# Side-chain replacements in an antibody Fv modelled against an LTXXQ motif family protein

The target was an LTXXQ motif family protein from Dyadobacter, possibly a single domain of it.

Target sequence: MRFFAIAIFAFFVGMHQAQAQNFKAELKKLDSEIKAAYKNKKLTELEYSKLQREQDVILAAIEKAQADDIVTPDEKNKIHSKIVRSKKRLAKYKTNREVY

Starting Fv, with heavy (HC) and light (LC) chains each numbered sequentially: VH: QVQLLQSGAELVRPGASVTLSCKASGYTSRGNQLHWVKQTPVRGLDWIGAFFRNADAAASNQKVKGRAILTADKSSSTAYMELRSLTSEDSAVYYCTREYYDGLPHVWGTGTTVTVSS VL: DVLMTQTPLSLPVSLGGQASISCRSSQSILDDDGDYILEWYLQKPGQSPKLLIYKASNRASGVPDRFSGSGSGTDFTLKISRVETEDLGVYYCFQYEHFPYTFGGGTKLEIK

Structure prediction before any mutation:
């Protein structure tokens, strides 16, 4: 029982660290999509600036959470929500220009 | 602990250019946007532009008419603003400032005084 | 450009009194999430500006609760209860929903 409990705790700690690395990878992929949309003139300068501000905020939140060694459930929810919101904004900004 | 260290005062002639620097130090996460703000006694605070370090891109106020060129050096955590074709209306204190969200304090540099005199 | 109109330009107050500063935007500064993208700054003499309020009503870290922000539509208010000498200086409102980002003209808070 004690060895199972230790292995389960180590597994959950490993899962939390892997999830923080997944956020960084997800943010980097989103950044590439934002830059491509801007280069292809699908975003106004203002829209690009707003998405880049979100990139800065999300990266800072991820790095702060990683500095604490373990990403808490509250930190995960906050980071996830910011990424989801930023993805939705990118999609909206790209389609706004296409509506014309 | 987080500081934005700005370059020293500048005395320049009309028609010249000046380059101001802003270096981040302390416990900073990377990726924050950097803004430049002009202050005069008459007009107060005027936003000049922003540099987006992550995107290596800038936006600027049309009032500076393309005279403001915003850049950064990746390796030194230093941002730069070049102002060209200076006139006496460019005499001001220039601040760099770093933007945060979620109630974190914004950090402002100490300011650089630029005096344009004939 | 979004014009940010502050009133009054000068606001004399007694120590321990109350102050109210108005800021009006010439167009909406409401973002896609329903937040008002408005900040309040204090610049004390000889110092850089310091953030007091963000998103119209949220106090920045370390700002005393005697500072409060409110507003809706295009009309915003900063209130200061129990004014102290440390509160004296120039107050600015600031919008960053639209380019160019714009400041209000400033309100000087000073002793009667």
């Amino acid at each position: 029982m004690r060895f199972f409990a230790i292995a389960i705790f180590a597994f959950f700690v490993g899962m939390h660290q892997a999830q923080a690395q997944n956020f960084k990878a997800e943010l980097k992929k989103l950044d590439s999509e934002i830059k491509a949309a801007y280069k292809n003139k699908k975003l106004t300068e203002l829209e690009y600036s707003k998405l880049q501000r979100e990139q800065d905020v999300i990266l800072a939140a991820i790095e702060k959470a990683q500095a604490d060694d373990i990403v808490t459930p509250d930190e995960k929810n906050k980071i996830h929500s910011k990424i989801v919101r930023s993805k939705k904004r990118l999609a909206k900004y790209k389609t706004n220009r296409e509506v014309y | 602990q987080v500081q934005l260290l700005q370059s020293g005062a500048e005395l320049v002639r009309p028609g010249a250019s000046v380059t101001l620097s802003c270096k981040a130090s302390g416990y900073t996460s990377r990726g924050n946007q950097l803004h430049w703000v002009k202050q005069t006694p008459v007009r107060g605070l005027d936003w000049i532009g922003a540099f987006f370090r992550n995107a290596d891109a800038a936006a600027s106020n049309q009032k500076v008419k393309g005279r403001a060129i915003l850049t950064a050096d990746k390796s030194s955590s230093t941002a730069y603003m070049e102002l060209r074709s200076l006139t006496s209306e460019d005499s001001a204190v220039y601040y760099c400032t770093r933007e945060y969200y979620d109630g974190l304090p914004h950090v402002w540099g100490t300011g650089t005084t630029v005096t344009v005199s004939s | 450009d979004v014009l940010m109109t502050q009133t009054p330009l000068s606001l004399p107050v007694s120590l321990g009194g109350q102050a109210s500063i108005s800021c009006r935007s010439s167009q909406s500064i409401l973002d896609d999430d329903g937040d008002y993208i408005l900040e309040w700054y204090l610049q004390k003499p000889g110092q850089s500006p310091k953030l007091l309020i963000y998103k119209a009503s949220n106090r920045a870290s370390g700002v005393p609760d005697r500072f409060s922000g409110s507003g809706s539509g295009t009309d915003f208010t900063l209130k200061i209860s129990r004014v102290e000498t440390e509160d004296l200086g120039v107050y600015y409102c600031f919008q960053y929903e639209h380019f160019p980002y714009t400041f209000g003209g400033g309100t000087k808070l000073e002793i009667k």

All structures and binding outcomes here are computed predictions, unsupported by any affinity measurement.

## LC Y101D

With LC Y101D in place, predicted binding fell sharply from that of the starting design. The tyrosine, in CDR-L3, had hydrogen-bonded to target R53, whereas the mutant could not be placed reliably on the target. Aspartate might seem a natural partner for arginine, but it was probably too short to reach from here.

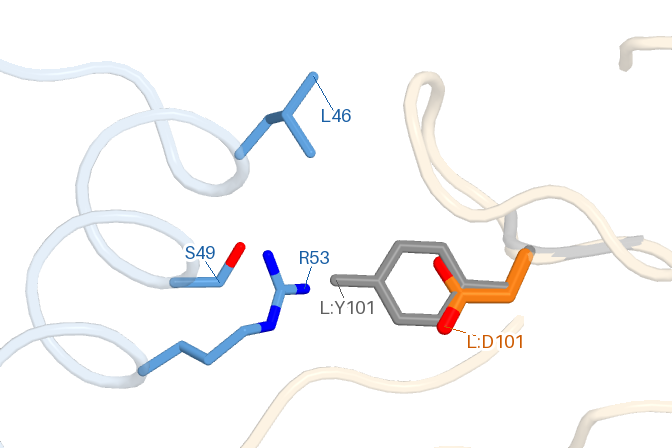
LC Y101D laid onto the earlier pose near target L46, S49 and R53, with the old side chain gray, the new one orange and target residues blue. Here and below, any dashes link polar atoms that lie close in one sampled model; only those that persist from model to model count as bonds in the text.

## LC F99N

Modelled binding after LC F99N deteriorated greatly. The CDR-L3 phenylalanine had rested against target E45, L46 and S49, and with asparagine no dependable pose emerged. A small polar amide was presumably a poor substitute for a broad nonpolar face on this stretch of helix.

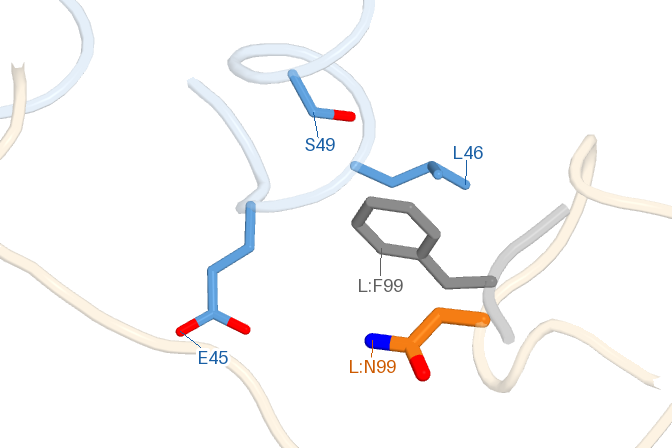
LC F99N beside target E45, L46 and S49.

## LC F99L

Applied to the starting design, LC F99L was predicted to disfavor binding, though less severely than asparagine. Again the pose was uncertain. Leucine preserved the nonpolar character, so the result suggested that target E45, L46 and S49 also called for the size or flatness of the ring.

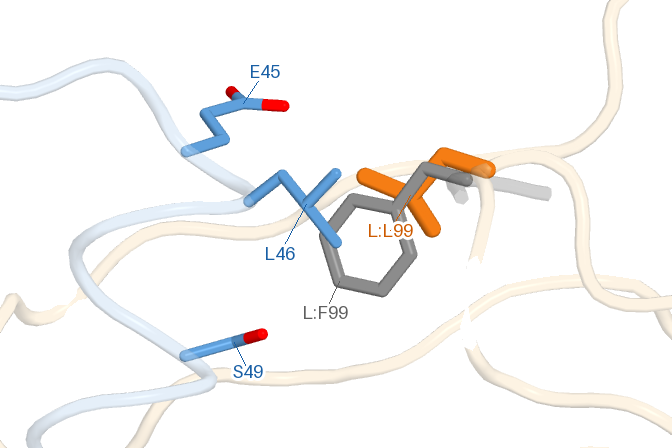
LC F99L with target E45, L46 and S49.

## HC N32R

Carrying HC N32R, the binder was predicted to bind the target much more readily, and this mutant became the best design so far. In CDR-H1, asparagine had grazed target D56 and A60, and arginine likewise only brushed D56. The pose shifted, however. Neighboring HC Q33 now lay against target S49 and hydrogen-bonded to it, including to its backbone, while HC A55 lost its packing on target Q52. The gain may have come from this reseating and from placing a positive charge near an acidic residue.

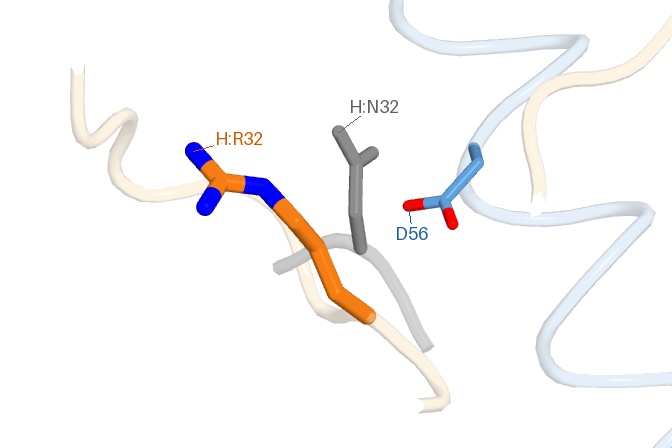
HC N32R near target D56, with the old binder laid onto the new pose.

## HC R32W

With HC R32W in place, computed binding dropped far below that of the best design so far. Tryptophan, like arginine, made only glancing contact with target D56, so the contacts did not explain the drop. Bulk alone was evidently insufficient, which pointed to a role for arginine's charge or flexibility.

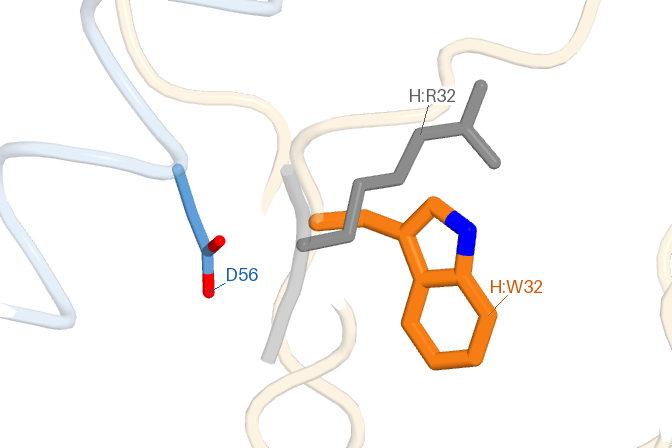
HC R32W near target D56, with the old binder superposed on the new pose.

## LC D32G

Predicted binding after LC D32G deteriorated markedly. In the best design so far, this CDR-L1 aspartate formed a salt bridge with target R89, which glycine scarcely reached. The replacement removed a negative charge facing a basic stretch of helix and may also have loosened the loop.

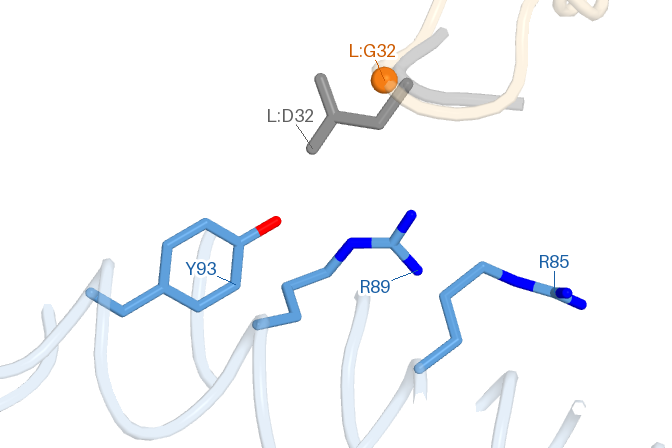
LC D32G with target R85, R89 and Y93.

## HC F52Y

Applied to the best design so far, HC F52Y disfavored binding in the model. Both rings packed against target Y48 and S49 from CDR-H2, leaving no change in contacts to account for the loss. The added hydroxyl may have been partly buried without a partner.

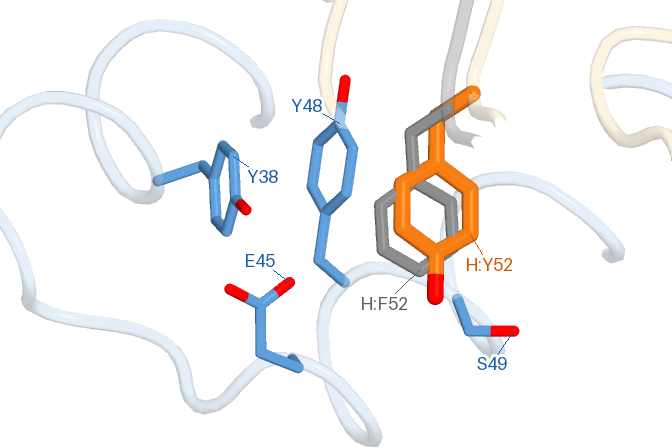
HC F52Y among target Y38, E45, Y48 and S49.

## HC Q33D

The HC Q33D mutant was expected to bind the target far less readily. Glutamine had supplied packing and hydrogen bonds to target S49, and with aspartate the complex had no trustworthy pose. Shorter and unable to donate a hydrogen bond, aspartate probably could not take over that role.

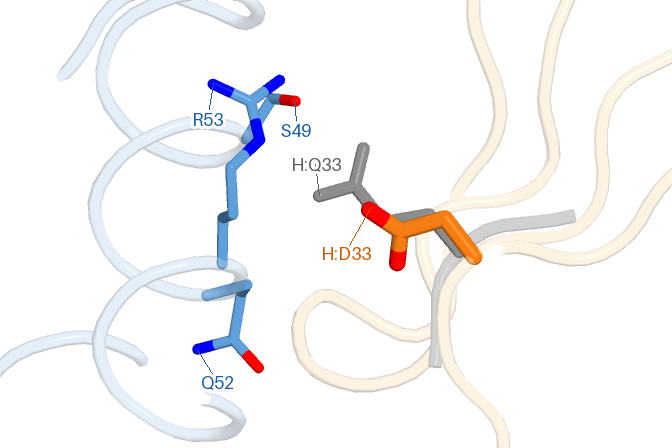
HC Q33D laid onto the earlier pose near target S49, Q52 and R53.

## HC Q33W

With HC Q33W in place, predicted binding fell steeply. Tryptophan leaned on target R53 and gave up the bonds to S49. The pose moved, separating HC F52 from target Y48 and HC A55 from target Y38. New hydrogen bonds, from HC N54 to target K35 through backbone and from LC D32 to target Y93, did not compensate. Together with the aspartate result, this suggested a need for glutamine's particular length and amide group.

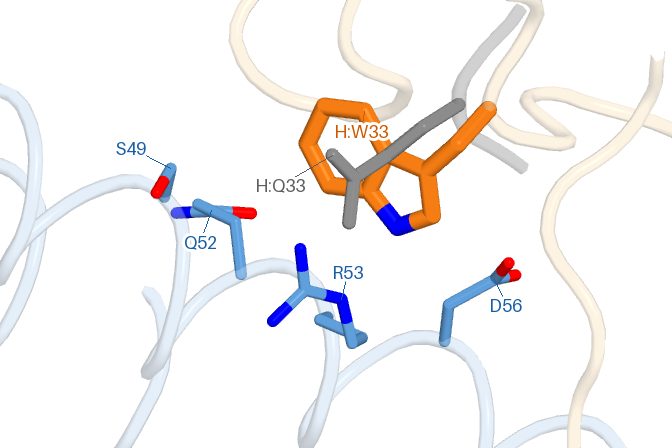
HC Q33W with target S49, Q52, R53 and D56, the old binder laid onto the new pose.

## LC E97I

Computed binding after LC E97I deteriorated substantially. The CDR-L3 glutamate had held target K50 by a salt bridge and a backbone hydrogen bond, whereas isoleucine merely lay against it. HC A57 gained packing on target Y38, and LC Y96 a backbone hydrogen bond to target R53, but these apparently counted for less than the lost pairing with the lysine.

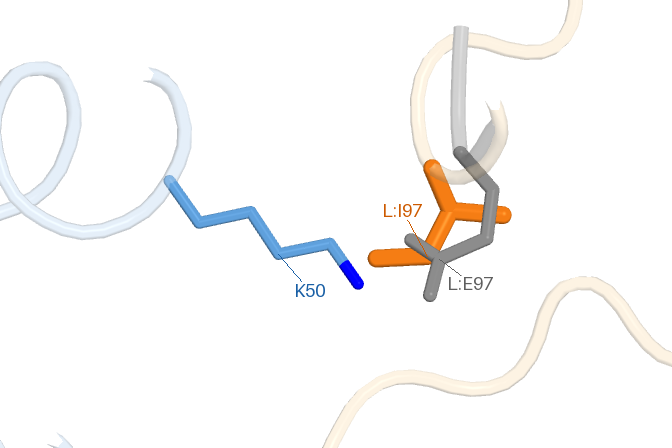
LC E97I beside target K50.

## LC D32S

Applied to the best design so far, LC D32S strongly disfavored predicted binding. Serine still reached target R89, but through a neutral hydrogen bond in place of the salt bridge. Since both serine and glycine fared badly, the position seemed to need a negative charge, and polarity alone did not suffice.

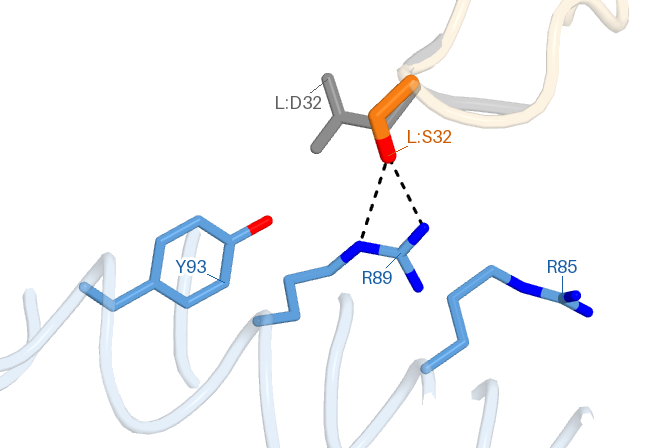
LC D32S with target R85, R89 and Y93.

## HC Y101R

Carrying HC Y101R, the binder was predicted to bind about as before, and the replacement was not kept. The CDR-H3 tyrosine had packed against target R53 and V57, while arginine found no lasting partner. HC N54 gained a backbone hydrogen bond to target K35. Either the ring contributed little, or its loss was offset elsewhere.

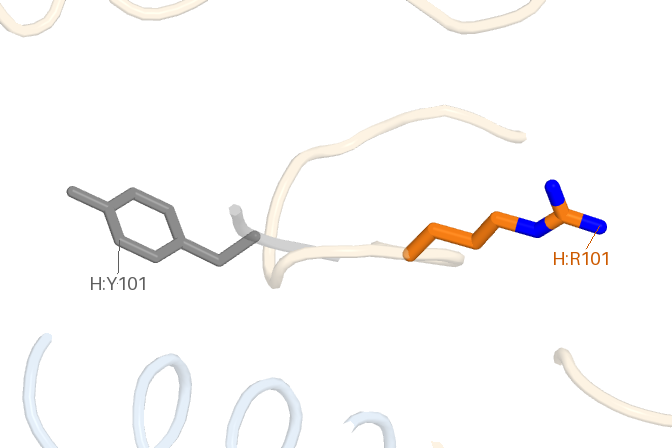
HC Y101R, with the old binder laid onto the new pose and no target residue close enough to draw.

## HC A57G

With HC A57G in place, modelled binding stayed level, and alanine was retained. Both residues only skimmed target Y38 from CDR-H2, so the methyl group probably mattered little. Added packing of HC F52 on target E45 and the backbone hydrogen bond between HC N54 and target K35 brought no clear benefit.

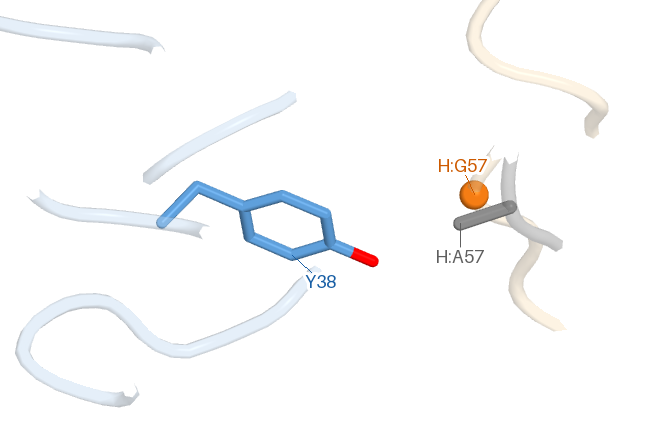
HC A57G near target Y38.

## HC G31P

Predicted binding after HC G31P remained comparable, and glycine was kept. Neither residue did more than brush target D56, and CDR-H1 seemed to tolerate proline's rigidity here. Hydrogen bonds appeared between HC N54 and target K35 and between LC D32 and target Y93, and LC D33 no longer sat close to the similarly charged target E54, all without evident advantage.

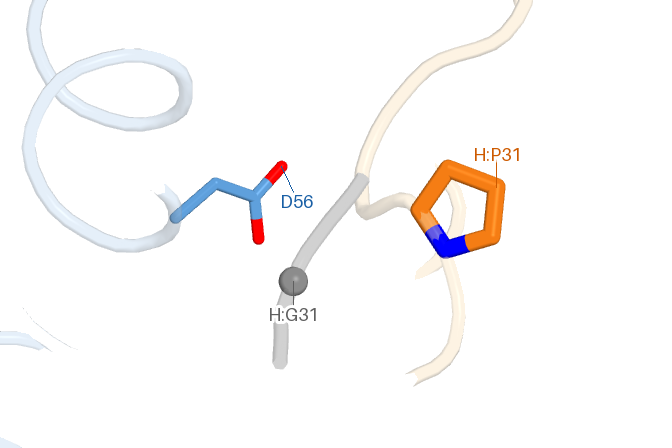
HC G31P near target D56, with the old binder laid onto the new pose.

## HC R32P

Applied to the best design so far, HC R32P was computed to disfavor binding heavily. Proline lost even the light touch on target D56, and HC Q33 no longer packed against target S49. HC R30 gained a hydrogen bond to target Q52 and a salt bridge with D56, yet did not rescue the mutant. As with asparagine and tryptophan, the missing positive charge at this position was a plausible cause, perhaps compounded by a constrained backbone.

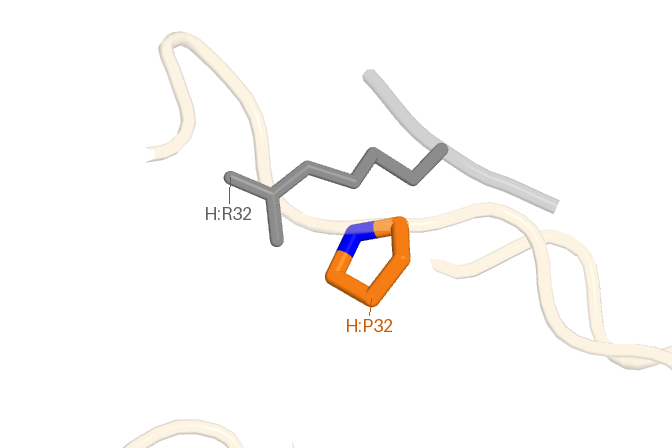
HC R32P, with the old binder laid onto the new pose and no target residue near enough to show.

## LC D32E

Carrying LC D32E, the binder was predicted to bind the target more readily, and this mutant became the best design so far. Glutamate kept the salt bridge with target R89, added another with K92, and both hydrogen-bonded to and packed against Y93. Elsewhere, HC N54 gained its backbone hydrogen bond to target K35, and the close approach of LC D33 to target E54 was relieved. Those changes had also accompanied the neutral HC G31P, so the likelier explanation was that an extra methylene carried the required charge farther into the basic patch.

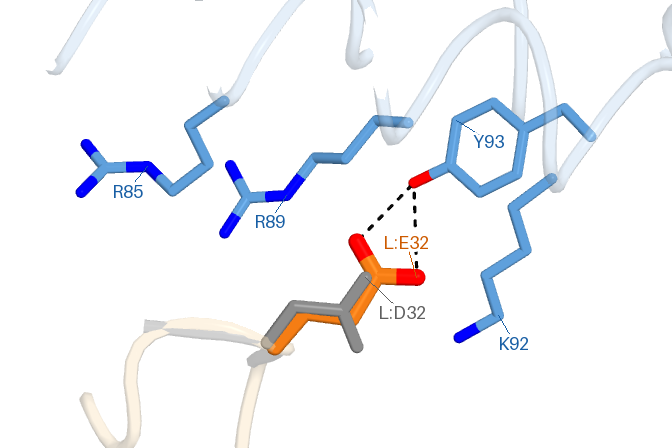
LC D32E with target R85, R89, K92 and Y93.

## LC F99N alongside HC N32R/LC D32E

With LC F99N introduced into the best design so far, predicted binding fell sharply. Phenylalanine had still packed against target E45, L46 and S49, and asparagine again left the pose unresolved. The gains made elsewhere had apparently not made the ring dispensable.

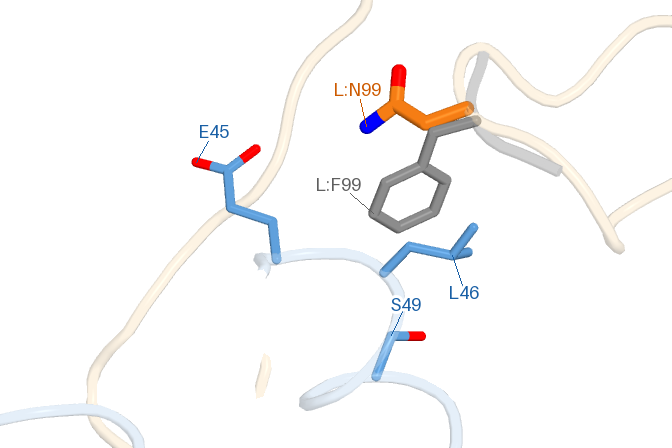
LC F99N in the HC N32R/LC D32E background, beside target E45, L46 and S49.

## What the target wants from a binder

The best design overall was HC N32R/LC D32E, with a confidently modelled interface and predicted binding far better than at the start.

Final sequence: VH: QVQLLQSGAELVRPGASVTLSCKASGYTSRGRQLHWVKQTPVRGLDWIGAFFRNADAAASNQKVKGRAILTADKSSSTAYMELRSLTSEDSAVYYCTREYYDGLPHVWGTGTTVTVSS VL: DVLMTQTPLSLPVSLGGQASISCRSSQSILDEDGDYILEWYLQKPGQSPKLLIYKASNRASGVPDRFSGSGSGTDFTLKISRVETEDLGVYYCFQYEHFPYTFGGGTKLEIK

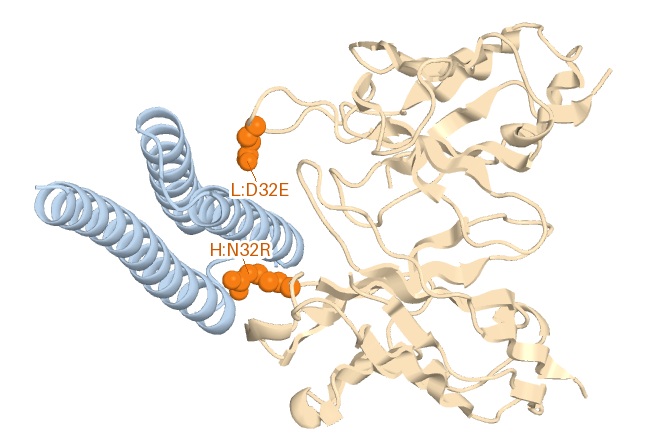
The whole final complex, with the target pale blue, the binder pale orange and the side chains that differ from the start as orange spheres.

The predictions favored matching charges across the target's helices. HC 32 was best served by arginine, which in the final model formed salt bridges with target D31 and D56 and packed against Q52, Q55 and D56, far more contact than it showed when introduced. LC 32 called for an acid facing target R89 and K92, preferably glutamate, and LC 97 for a glutamate paired with target K50. Further salt bridges, never tested by replacement, joined HC R30 to target E63, HC E99 to target R53, and LC D33 to target R85 and R89.

Around target S49, the predictions favored phenylalanine at LC 99 and HC 52, glutamine at HC 33, and tyrosine at LC 101, which finally hydrogen-bonded to both S49 and R53. HC 31, HC 57 and HC 101 each tolerated the replacement tried. The changes to avoid, on these predictions, were shrinking the light-chain rings, adding a hydroxyl to HC F52, putting a short acid or bulky ring at HC 33, and removing the charge at HC 32, LC 32 or LC 97.